Nanobody variants against an HTH ArsR-type domain protein

The target was an HTH ArsR-type domain-containing protein from Actinomycetes: MPSEPIDPDRVDRAVAGLGDRATVREWAERFAILADPSRLTLLVCIHYAEEICVSDLASAAGMSDTAVSQALRLLRVHGLVTGRRSGRVVRYRLADATVHDLIHHVRPHPGTGPHHHHEG

The starting binder was a nanobody (VHH) of 122 residues: ELQLVESGGGLVQAGGSLTVSCAASGFTFSFNTMGWSRQAPGKERELVAGIFGDGDAYYADTVKGRFTISRDNAKNTLYLQMNSLKPEDTAMYYCARLGYSLRRGSLYAPYWGQGTQVTVSG

Here is the predicted structure of the unmutated complex.
């Protein structure tokens, strides 16, 4: 059995900040999808390109078109990217401002450095 | 708690039209890909239409050109407009929240509602 809180007002604020536990579960699912180096690389590439098609993204990431297409399908189904048709091509972008801000922090705009994923 | 509640089913004559709808709650609707599955007696459940959060839609070949899926993210509501209905469209129609399987390379429906019956006579 847990003991009485040392700081009850801090416990109250923490509980209030937690809100709907379903929201936490949804974000845990999103983080699980993000916890893959290839998918995270694609999201970073999309972030700096603003909008990009499968074949160009594959070139940038050094991946096959098939692997990129499958990863993008997963990301799109789960609301991390959106697609826009332009003729025969689908161009992908990050889904919303929250995803955009999250991915920006993965690779903040760095100083100069050789051959690291710095500079946008 | 995740809830998907379908409505709008009924009896309709062949060649007719019907719209079914689904009220969704317990998750962030706009983040999720939604779809409609159907199951006729003695048949396997099949995904007939899906719609991404961004509004782009997918249709099974058997309904393409006749069915239109749509969503209202402000109202957390999914729709299926069914036109040119045929007796083989008779089925229980289920609202579903969709996932994607990297292993199978395909969409699947891990969550669905109780369904609404659509019966096409003639």
């Amino acid at each position: 059995m847990p003991s009485e809180p040392i700081d009850p007002d801090r416990v109250d604020r923490a509980v209030a900040g937690l809100g709907d536990r379903a929201t936490v579960r949804e974000w845990a699912e999103r983080f699980a999808i993000l916890a893959d180096p290839s998918r995270l690389t694609l999201l970073v590439c999309i972030h700096y390109a603003e909008e990009i098609c499968v074949s160009d993204l594959a070139s940038a990431a050094g991946m096959s078109d098939t692997a990129v297409s499958q990863a993008l399908r997963l990301l799109r189904v789960h609301g991390l990217v959106t697609g826009r048709r332009s003729g025969r091509v689908v161009r992908y972008r990050l889904a919303d401002a929250t995803v955009h801000d999250l991915i920006h922090h993965v690779r903040p705009h760095p100083g100069t450095g050789p051959h690291h994923h710095h500079e946008g | 708690e995740l809830q998907l509640v379908e409505s709008g089913g009924g009896l309709v004559q062949a060649g007719g039209s019907l719209t079914v709808s689904c009220a969704a709650s317990g998750f962030t609707f706009s983040f999720n890909t939604m779809g409609w599955s159907r199951q006729a007696p003695g048949k396997e459940r099949e995904l007939v239409a899906g719609i991404f959060g961004d509004g782009d839609a997918y249709y099974a070949d058997t309904v393409k050109g006749r069915f239109t899926i749509s969503r209202d993210n402000a109202k957390n509501t999914l729709y299926l407009q069914m036109n040119s209905l045929k007796p083989e469209d008779t089925a229980m129609y289920y609202c579903a929240r969709l996932g994607y399987s990297l292993r199978r390379g395909s969409l699947y429906a891990p969550y669905w509602g109780q369904g609404t019956q659509v019966t096409v006579s003639g």

The site on the target was mostly helical. One stretch supplied E26, E29 and R30, and another supplied Q70, R73, L74, R76, V77 and H78, followed by G79 in a loop and the strand residues T82, G83 and R85. Residues are numbered sequentially along each chain, not by an antibody scheme.

In the starting design, the binder's CDR1 reached target E26, R30 and V77 through T28, F31 and T33. In CDR2, F52, D54 and D56 gathered around target R76, while Y100, L102 and L107 of CDR3 lay along the target helix from Q70 to V77. Every structure here was predicted, and the effect of each swap was judged from the modelled interface, with nothing measured.

The first variant combined L98N and G105Y in CDR3, and it underperformed the starting design in silico by a wide margin. Binder L98 had only grazed target V77, as had G105 with target Q70. The variant could not be placed reliably on the target, which such faint contacts do not explain. Replacing a leucine with a polar residue, or a flexible glycine with a bulky ring, may have changed the shape of the loop, but neither swap was tested alone.

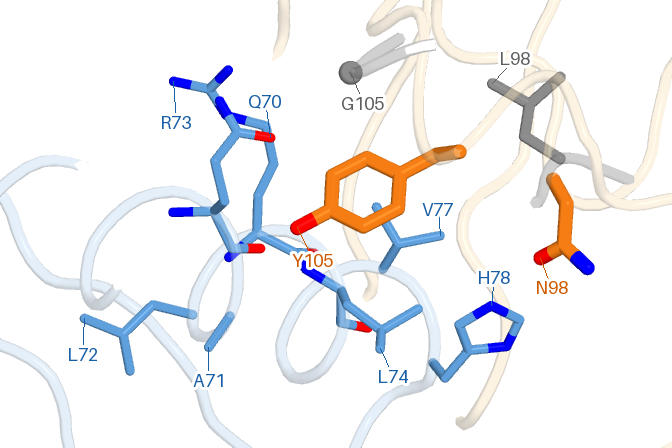
G105Y and L98N are laid onto the earlier design's pose near target Q70, L74 and V77, with old side chains in gray, new ones in orange and target residues in blue. In every panel, a dashed line is a polar contact in that particular model; the discussion ignores those that don't recur across predictions.

D54N, in CDR2, also fell far below the starting design in silico. The aspartate had formed a salt bridge with target R76, rested against T82 and hydrogen-bonded to the backbone of G83. With asparagine, no dependable binding pose emerged. The two side chains are almost the same size and shape, so the negative charge was probably what mattered beside the arginine.

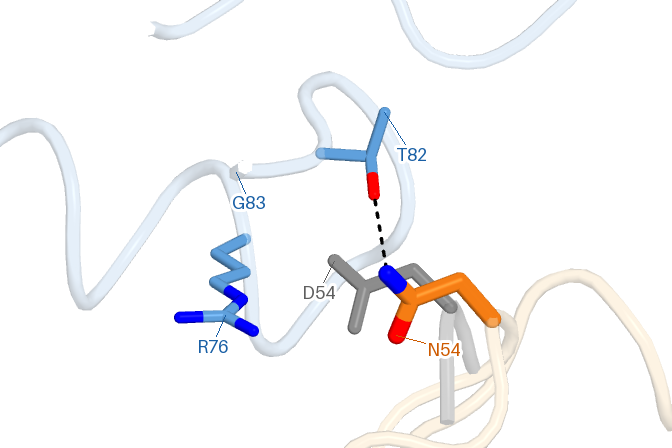
D54N is shown with target R76, T82 and G83.

A tyrosine at the same position, D54Y, underperformed heavily in silico and again left the placement of the binder uncertain. Tyrosine can make hydrogen bonds and stack against arginine, but it cannot supply the salt bridge to target R76. Its ring may also have been too large for the space beside T82 and G83.

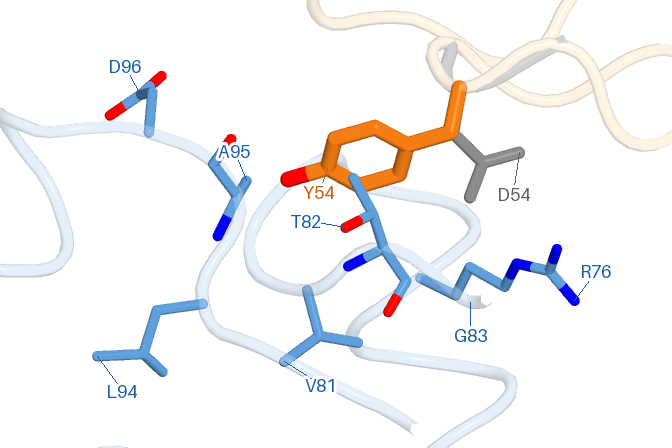
D54Y is laid onto the earlier design's pose, with target R76, T82, G83 and nearby residues.

Pairing D54E with Y100L in CDR3 gave a variant that greatly underperformed in silico, so the starting design remained the best so far. Binder Y100 had hydrogen-bonded to target Q70 and lain across R73, L74 and V77, whereas the variant had no trustworthy pose from which to read contacts. Glutamate keeps the charge at position 54 but holds it farther out, and leucine lacks both the hydroxyl and the broad ring of tyrosine. Either change could have been responsible.

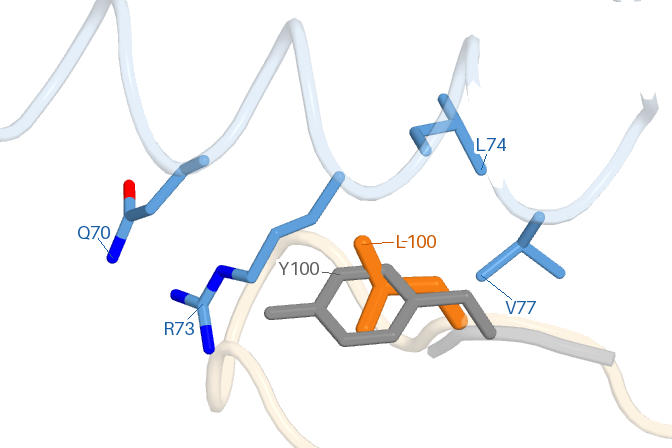
Y100L is shown with target Q70, R73, L74 and V77.

T33A, in CDR1, outperformed the starting design in silico and was carried forward. Threonine had sat against target V77 and hydrogen-bonded to its backbone through both main chain and side chain. Alanine kept the packing and the main-chain bond while giving up the side-chain bond. The contacts do not explain the gain, although they suggest that the hydroxyl was dispensable.

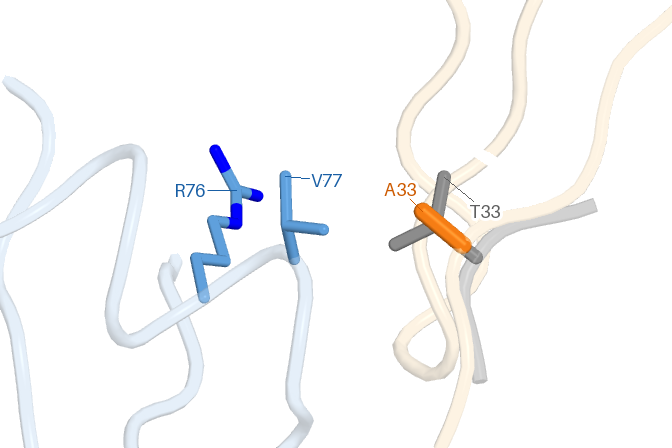
T33A is shown beside target R76 and V77.

With F27V in CDR1, the binder underperformed the best design so far in silico. Both side chains made only glancing contact with target E26, but over in CDR2, binder D56 stopped packing against target R76. A phenylalanine here often supports the fold of CDR1 in nanobodies, so the cost may have been indirect.

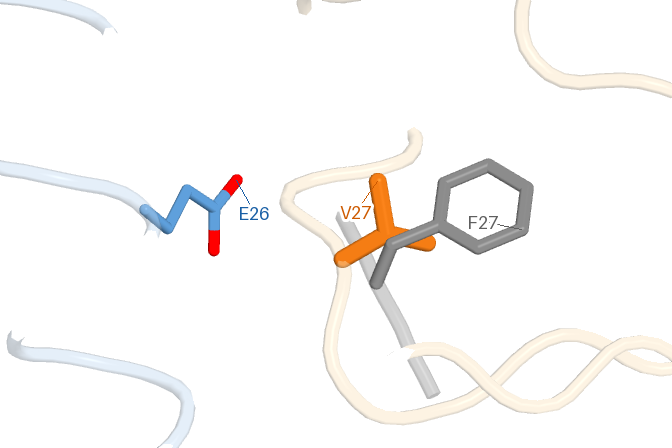
F27V is shown with target E26.

The next variant carried T28N in CDR1 and F52Q in CDR2, and it underperformed badly in silico. Binder N28 kept the hydrogen bond from its backbone to target E26 but lost the one made by the threonine side chain. Binder Q52 still touched target R76 and V77, although a flexible, polar amide is probably a poorer partner than an aromatic ring for a valine and the flat face of an arginine. The loss could not be assigned to either swap alone.

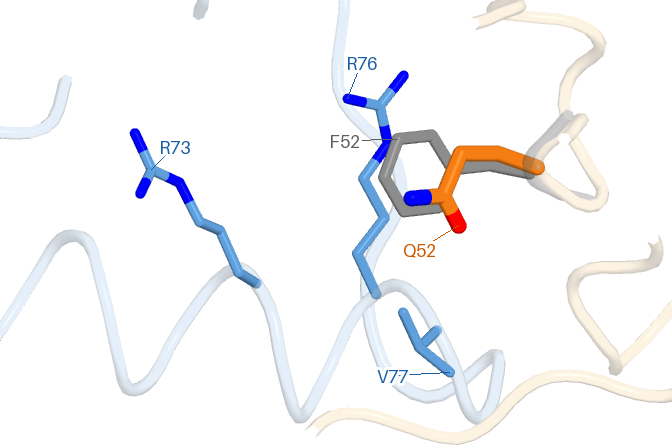
F52Q is shown with target R73, R76 and V77.

N32R in CDR1 and P110E in CDR3 together outperformed the best design so far in silico, and both were kept. Binder N32 had merely brushed target E26, V77 and H78. The longer arginine formed a salt bridge with E29, hydrogen-bonded to the backbone of V77 and lay against H78. Position 110 had no lasting contact with the target before or after. The new contacts make the arginine a plausible source of the gain, but an effect of P110E on the loop could not be excluded.

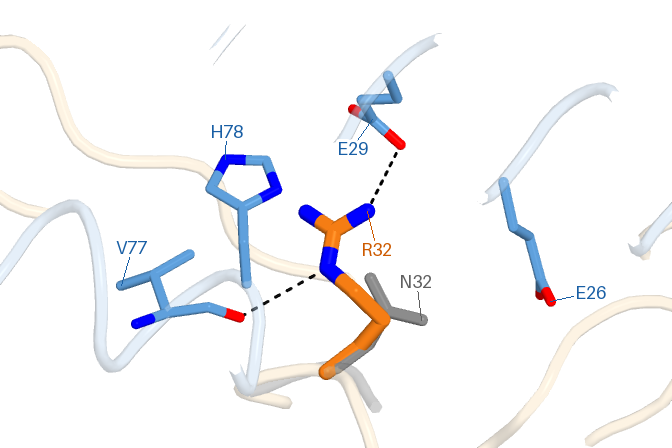
N32R is shown with target E26, E29, V77 and H78.

Adding F31S in CDR1 and Y58E in CDR2 produced a variant that outperformed in silico and became the best design so far. Serine gave up the phenylalanine's contact with target R30 but retained a main-chain hydrogen bond to target G79, which had appeared by this stage. Binder Y58 had made no consistent contact, whereas E58 formed a salt bridge with target R73. Another acid in CDR2 seems well suited to a surface carrying R73, R76 and R85, though the gain belonged to the pair of swaps.

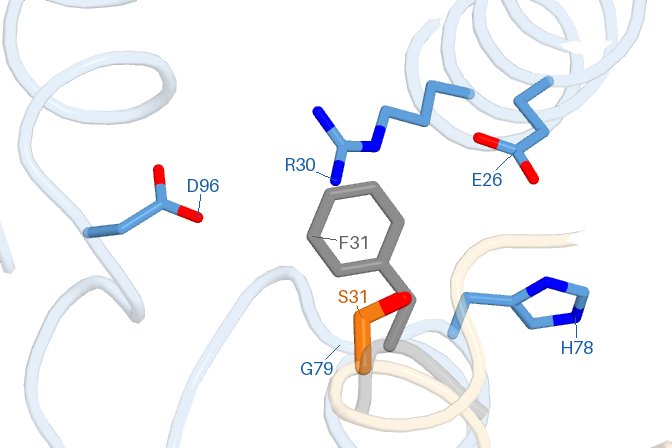
F31S is shown with target R30, H78, G79 and nearby residues.

R32I underperformed that design in silico. Isoleucine still leaned on target H78, but the salt bridge to E29 and the hydrogen bond to the backbone of V77 were gone. Because this swap was made alone, it suggests that the arginine's charged tip contributed something that hydrophobic contact could not replace.

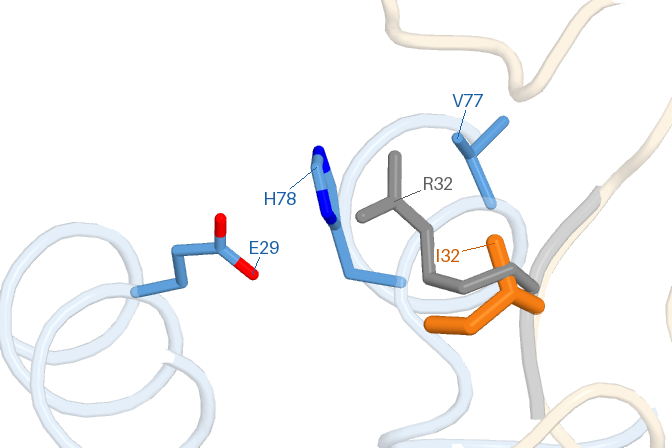
R32I is shown with target E29, V77 and H78.

In CDR3, L102W underperformed the best design so far by a large margin in silico. Leucine had fitted against both Q70 and L74 of the target, one helical turn apart, while tryptophan kept only the contact with L74. The large, rigid ring probably could not settle along the helix as leucine did.

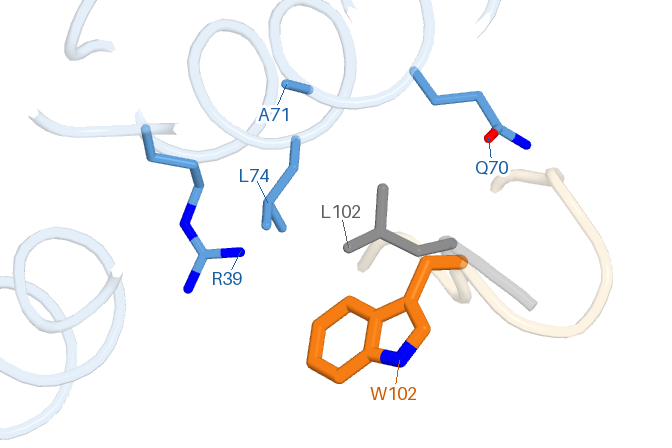
L102W is shown with target R39, Q70, A71 and L74.

T28S came out about level with the best design so far in silico and was not adopted. Threonine had hydrogen-bonded to target E26 through both its backbone and its side chain, and serine scarcely reached that residue. Those bonds apparently added little, perhaps because a surface glutamate can be satisfied about as well by water.

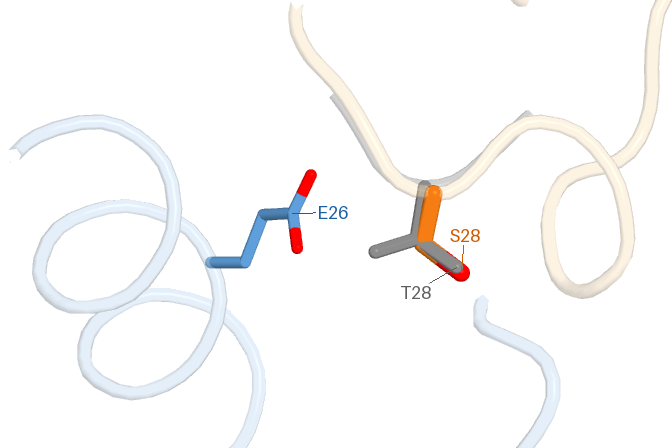
T28S is shown beside target E26.

The combination of F27H and L102S underperformed in silico. Binder H27 gained a hydrogen bond and close contact with target E26, while neighboring T28 lost its backbone bond to the same residue. Binder S102 kept only a faint contact with target Q70 and none with L74. Lost hydrophobic packing is a reasonable explanation, but replacing F27 had already been costly on its own, so both swaps may have contributed.

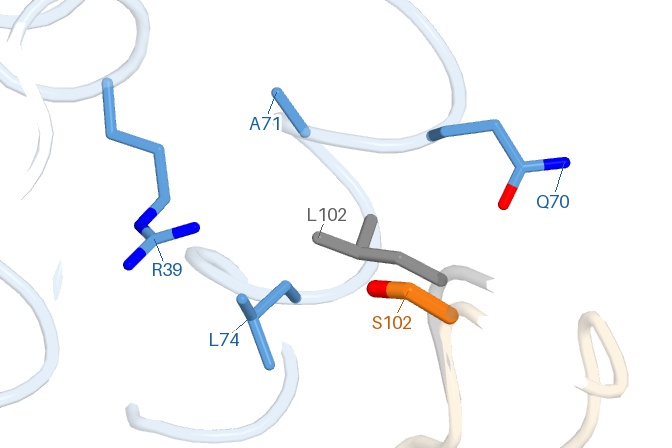
L102S is shown with target R39, Q70, A71 and L74.

S31I with E110D made no clear difference in silico, and the best design so far stayed as it was. Isoleucine preserved the main-chain hydrogen bond to target G79, which needs no particular side chain. Aspartate at binder position 110, like glutamate, made no regular contact with the target. Both positions appeared tolerant of these swaps.

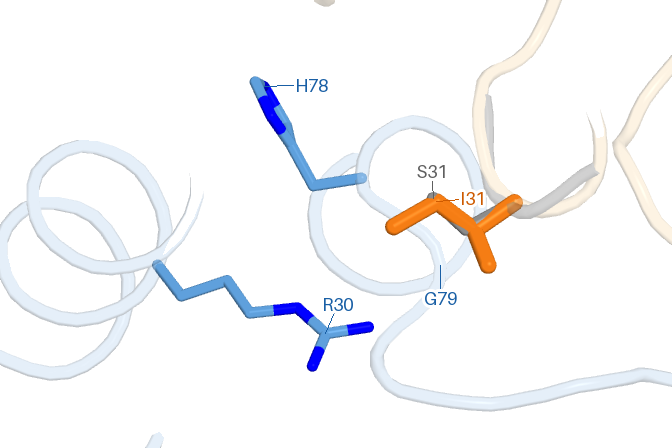
S31I is shown with target R30, H78 and G79.

A33Y roughly matched the best design so far in silico, and alanine was retained. Tyrosine kept both the main-chain bond and the packing with target V77, while the contacts around it shifted. Binder R32 and Y100 gained hydrogen bonds to target H78, and binder D54 came against target G83. In exchange, the binder lost the T28 backbone bond to E26, the R32 bond to V77 and the packing of Y100 against Q70. These changes may have offset one another. Since so large a residue was tolerated, small size alone is unlikely to explain alanine's earlier advantage over threonine.

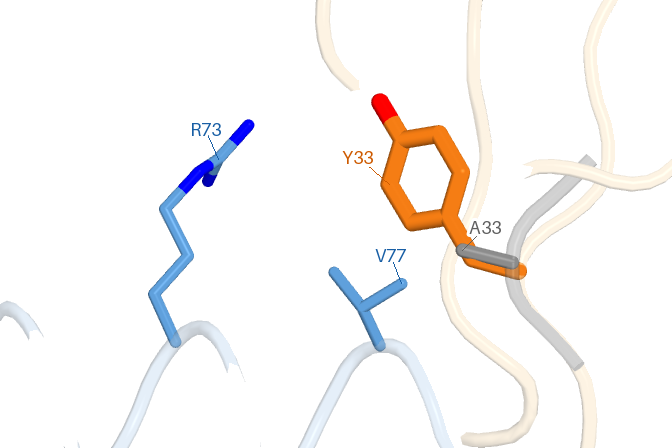
A33Y is shown with target R73 and V77.

F52D, in CDR2, underperformed severely in silico. Phenylalanine had covered target R76 and V77, and aspartate traded that packing for a salt bridge with R76. Elsewhere, binder S31 lost its main-chain bond to target G79, and binder D56 no longer lay against R76. New contacts from binder R32, D54 and L107 to target H78, R76 and V77, respectively, did not compensate. With D54 and D56 already paired to R76, a third acid probably crowded like charges together while removing a useful nonpolar surface. The poor showing of the variant containing F52Q was also consistent with a need for that surface.

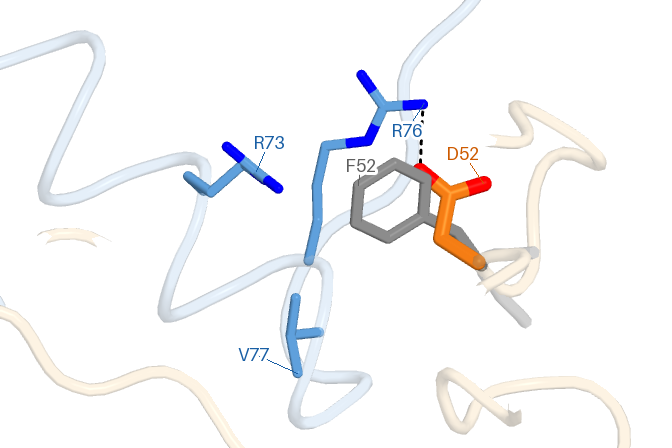
F52D is shown with target R73, R76 and V77.

A variant with R32N and E58V underperformed the best design so far in silico. Restoring asparagine at binder position 32 removed the salt bridge to target E29 and left only light contact with V77 and H78. Valine at position 58 lost the salt bridge to target R73 and made no stable contact in its place. The result fitted a role for these charge pairs, without separating their contributions.

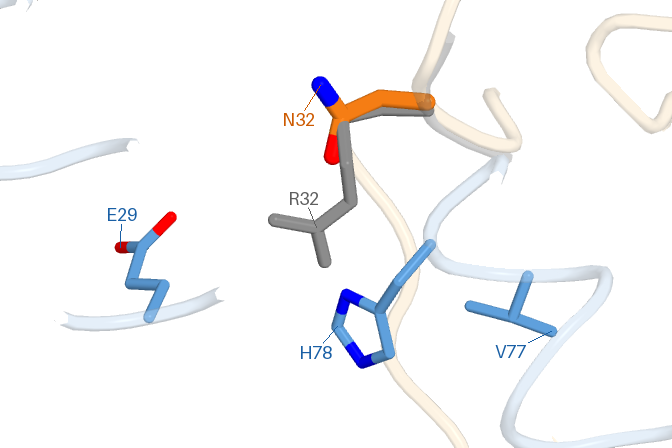
R32N is shown with target E29, V77 and H78.

The best design overall carried F31S, N32R, T33A, Y58E and P110E, and it far outperformed the starting design in silico, with a confidently predicted interface: ELQLVESGGGLVQAGGSLTVSCAASGFTFSSRAMGWSRQAPGKERELVAGIFGDGDAEYADTVKGRFTISRDNAKNTLYLQMNSLKPEDTAMYYCARLGYSLRRGSLYAEYWGQGTQVTVSG

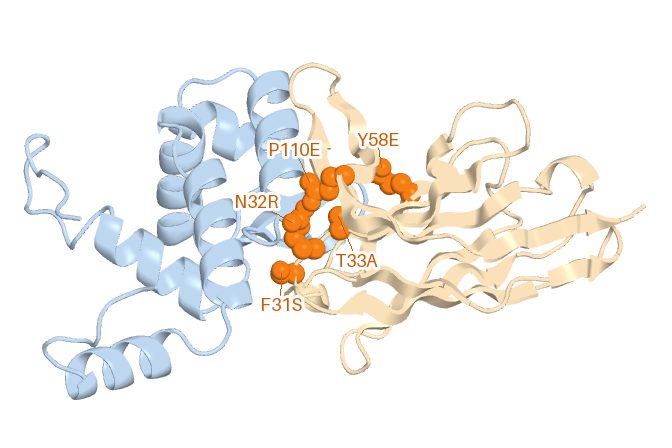
The whole final complex is shown with the target in pale blue, the binder in pale orange and the side chains that differ from the start as orange spheres.

Taken together, the predictions favored a binder that covered target L74 and V77 with nonpolar side chains and matched the charges around them. In CDR2, that meant an aromatic F52 against target R76 and V77, with acids beside it: D54 paired with R76, D56 with R76 and R85, and E58 with R73. Of these acids, only D54 was tested alone, and every variant that replaced it did far worse. In CDR3, the favored design laid Y100 and a medium-sized hydrophobic residue, L102, along the helix at target Q70 and L74, although Y100 was never changed by itself.

In CDR1, the predictions favored a long, positive side chain at position 32 to reach target E29, which binder R97 also paired with in the final model. Positions 31 and 33 made their hydrogen bonds through the main chain and accepted quite different side chains, though alanine was preferred to threonine at 33. The swaps to avoid, for predicted binding, were those that removed the charge at 54 or 32, put a polar or acidic residue at 52, placed tryptophan at 102 or replaced F27. The combination of L98N and G105Y was also strongly disfavored, even though the original residues hardly touched the target.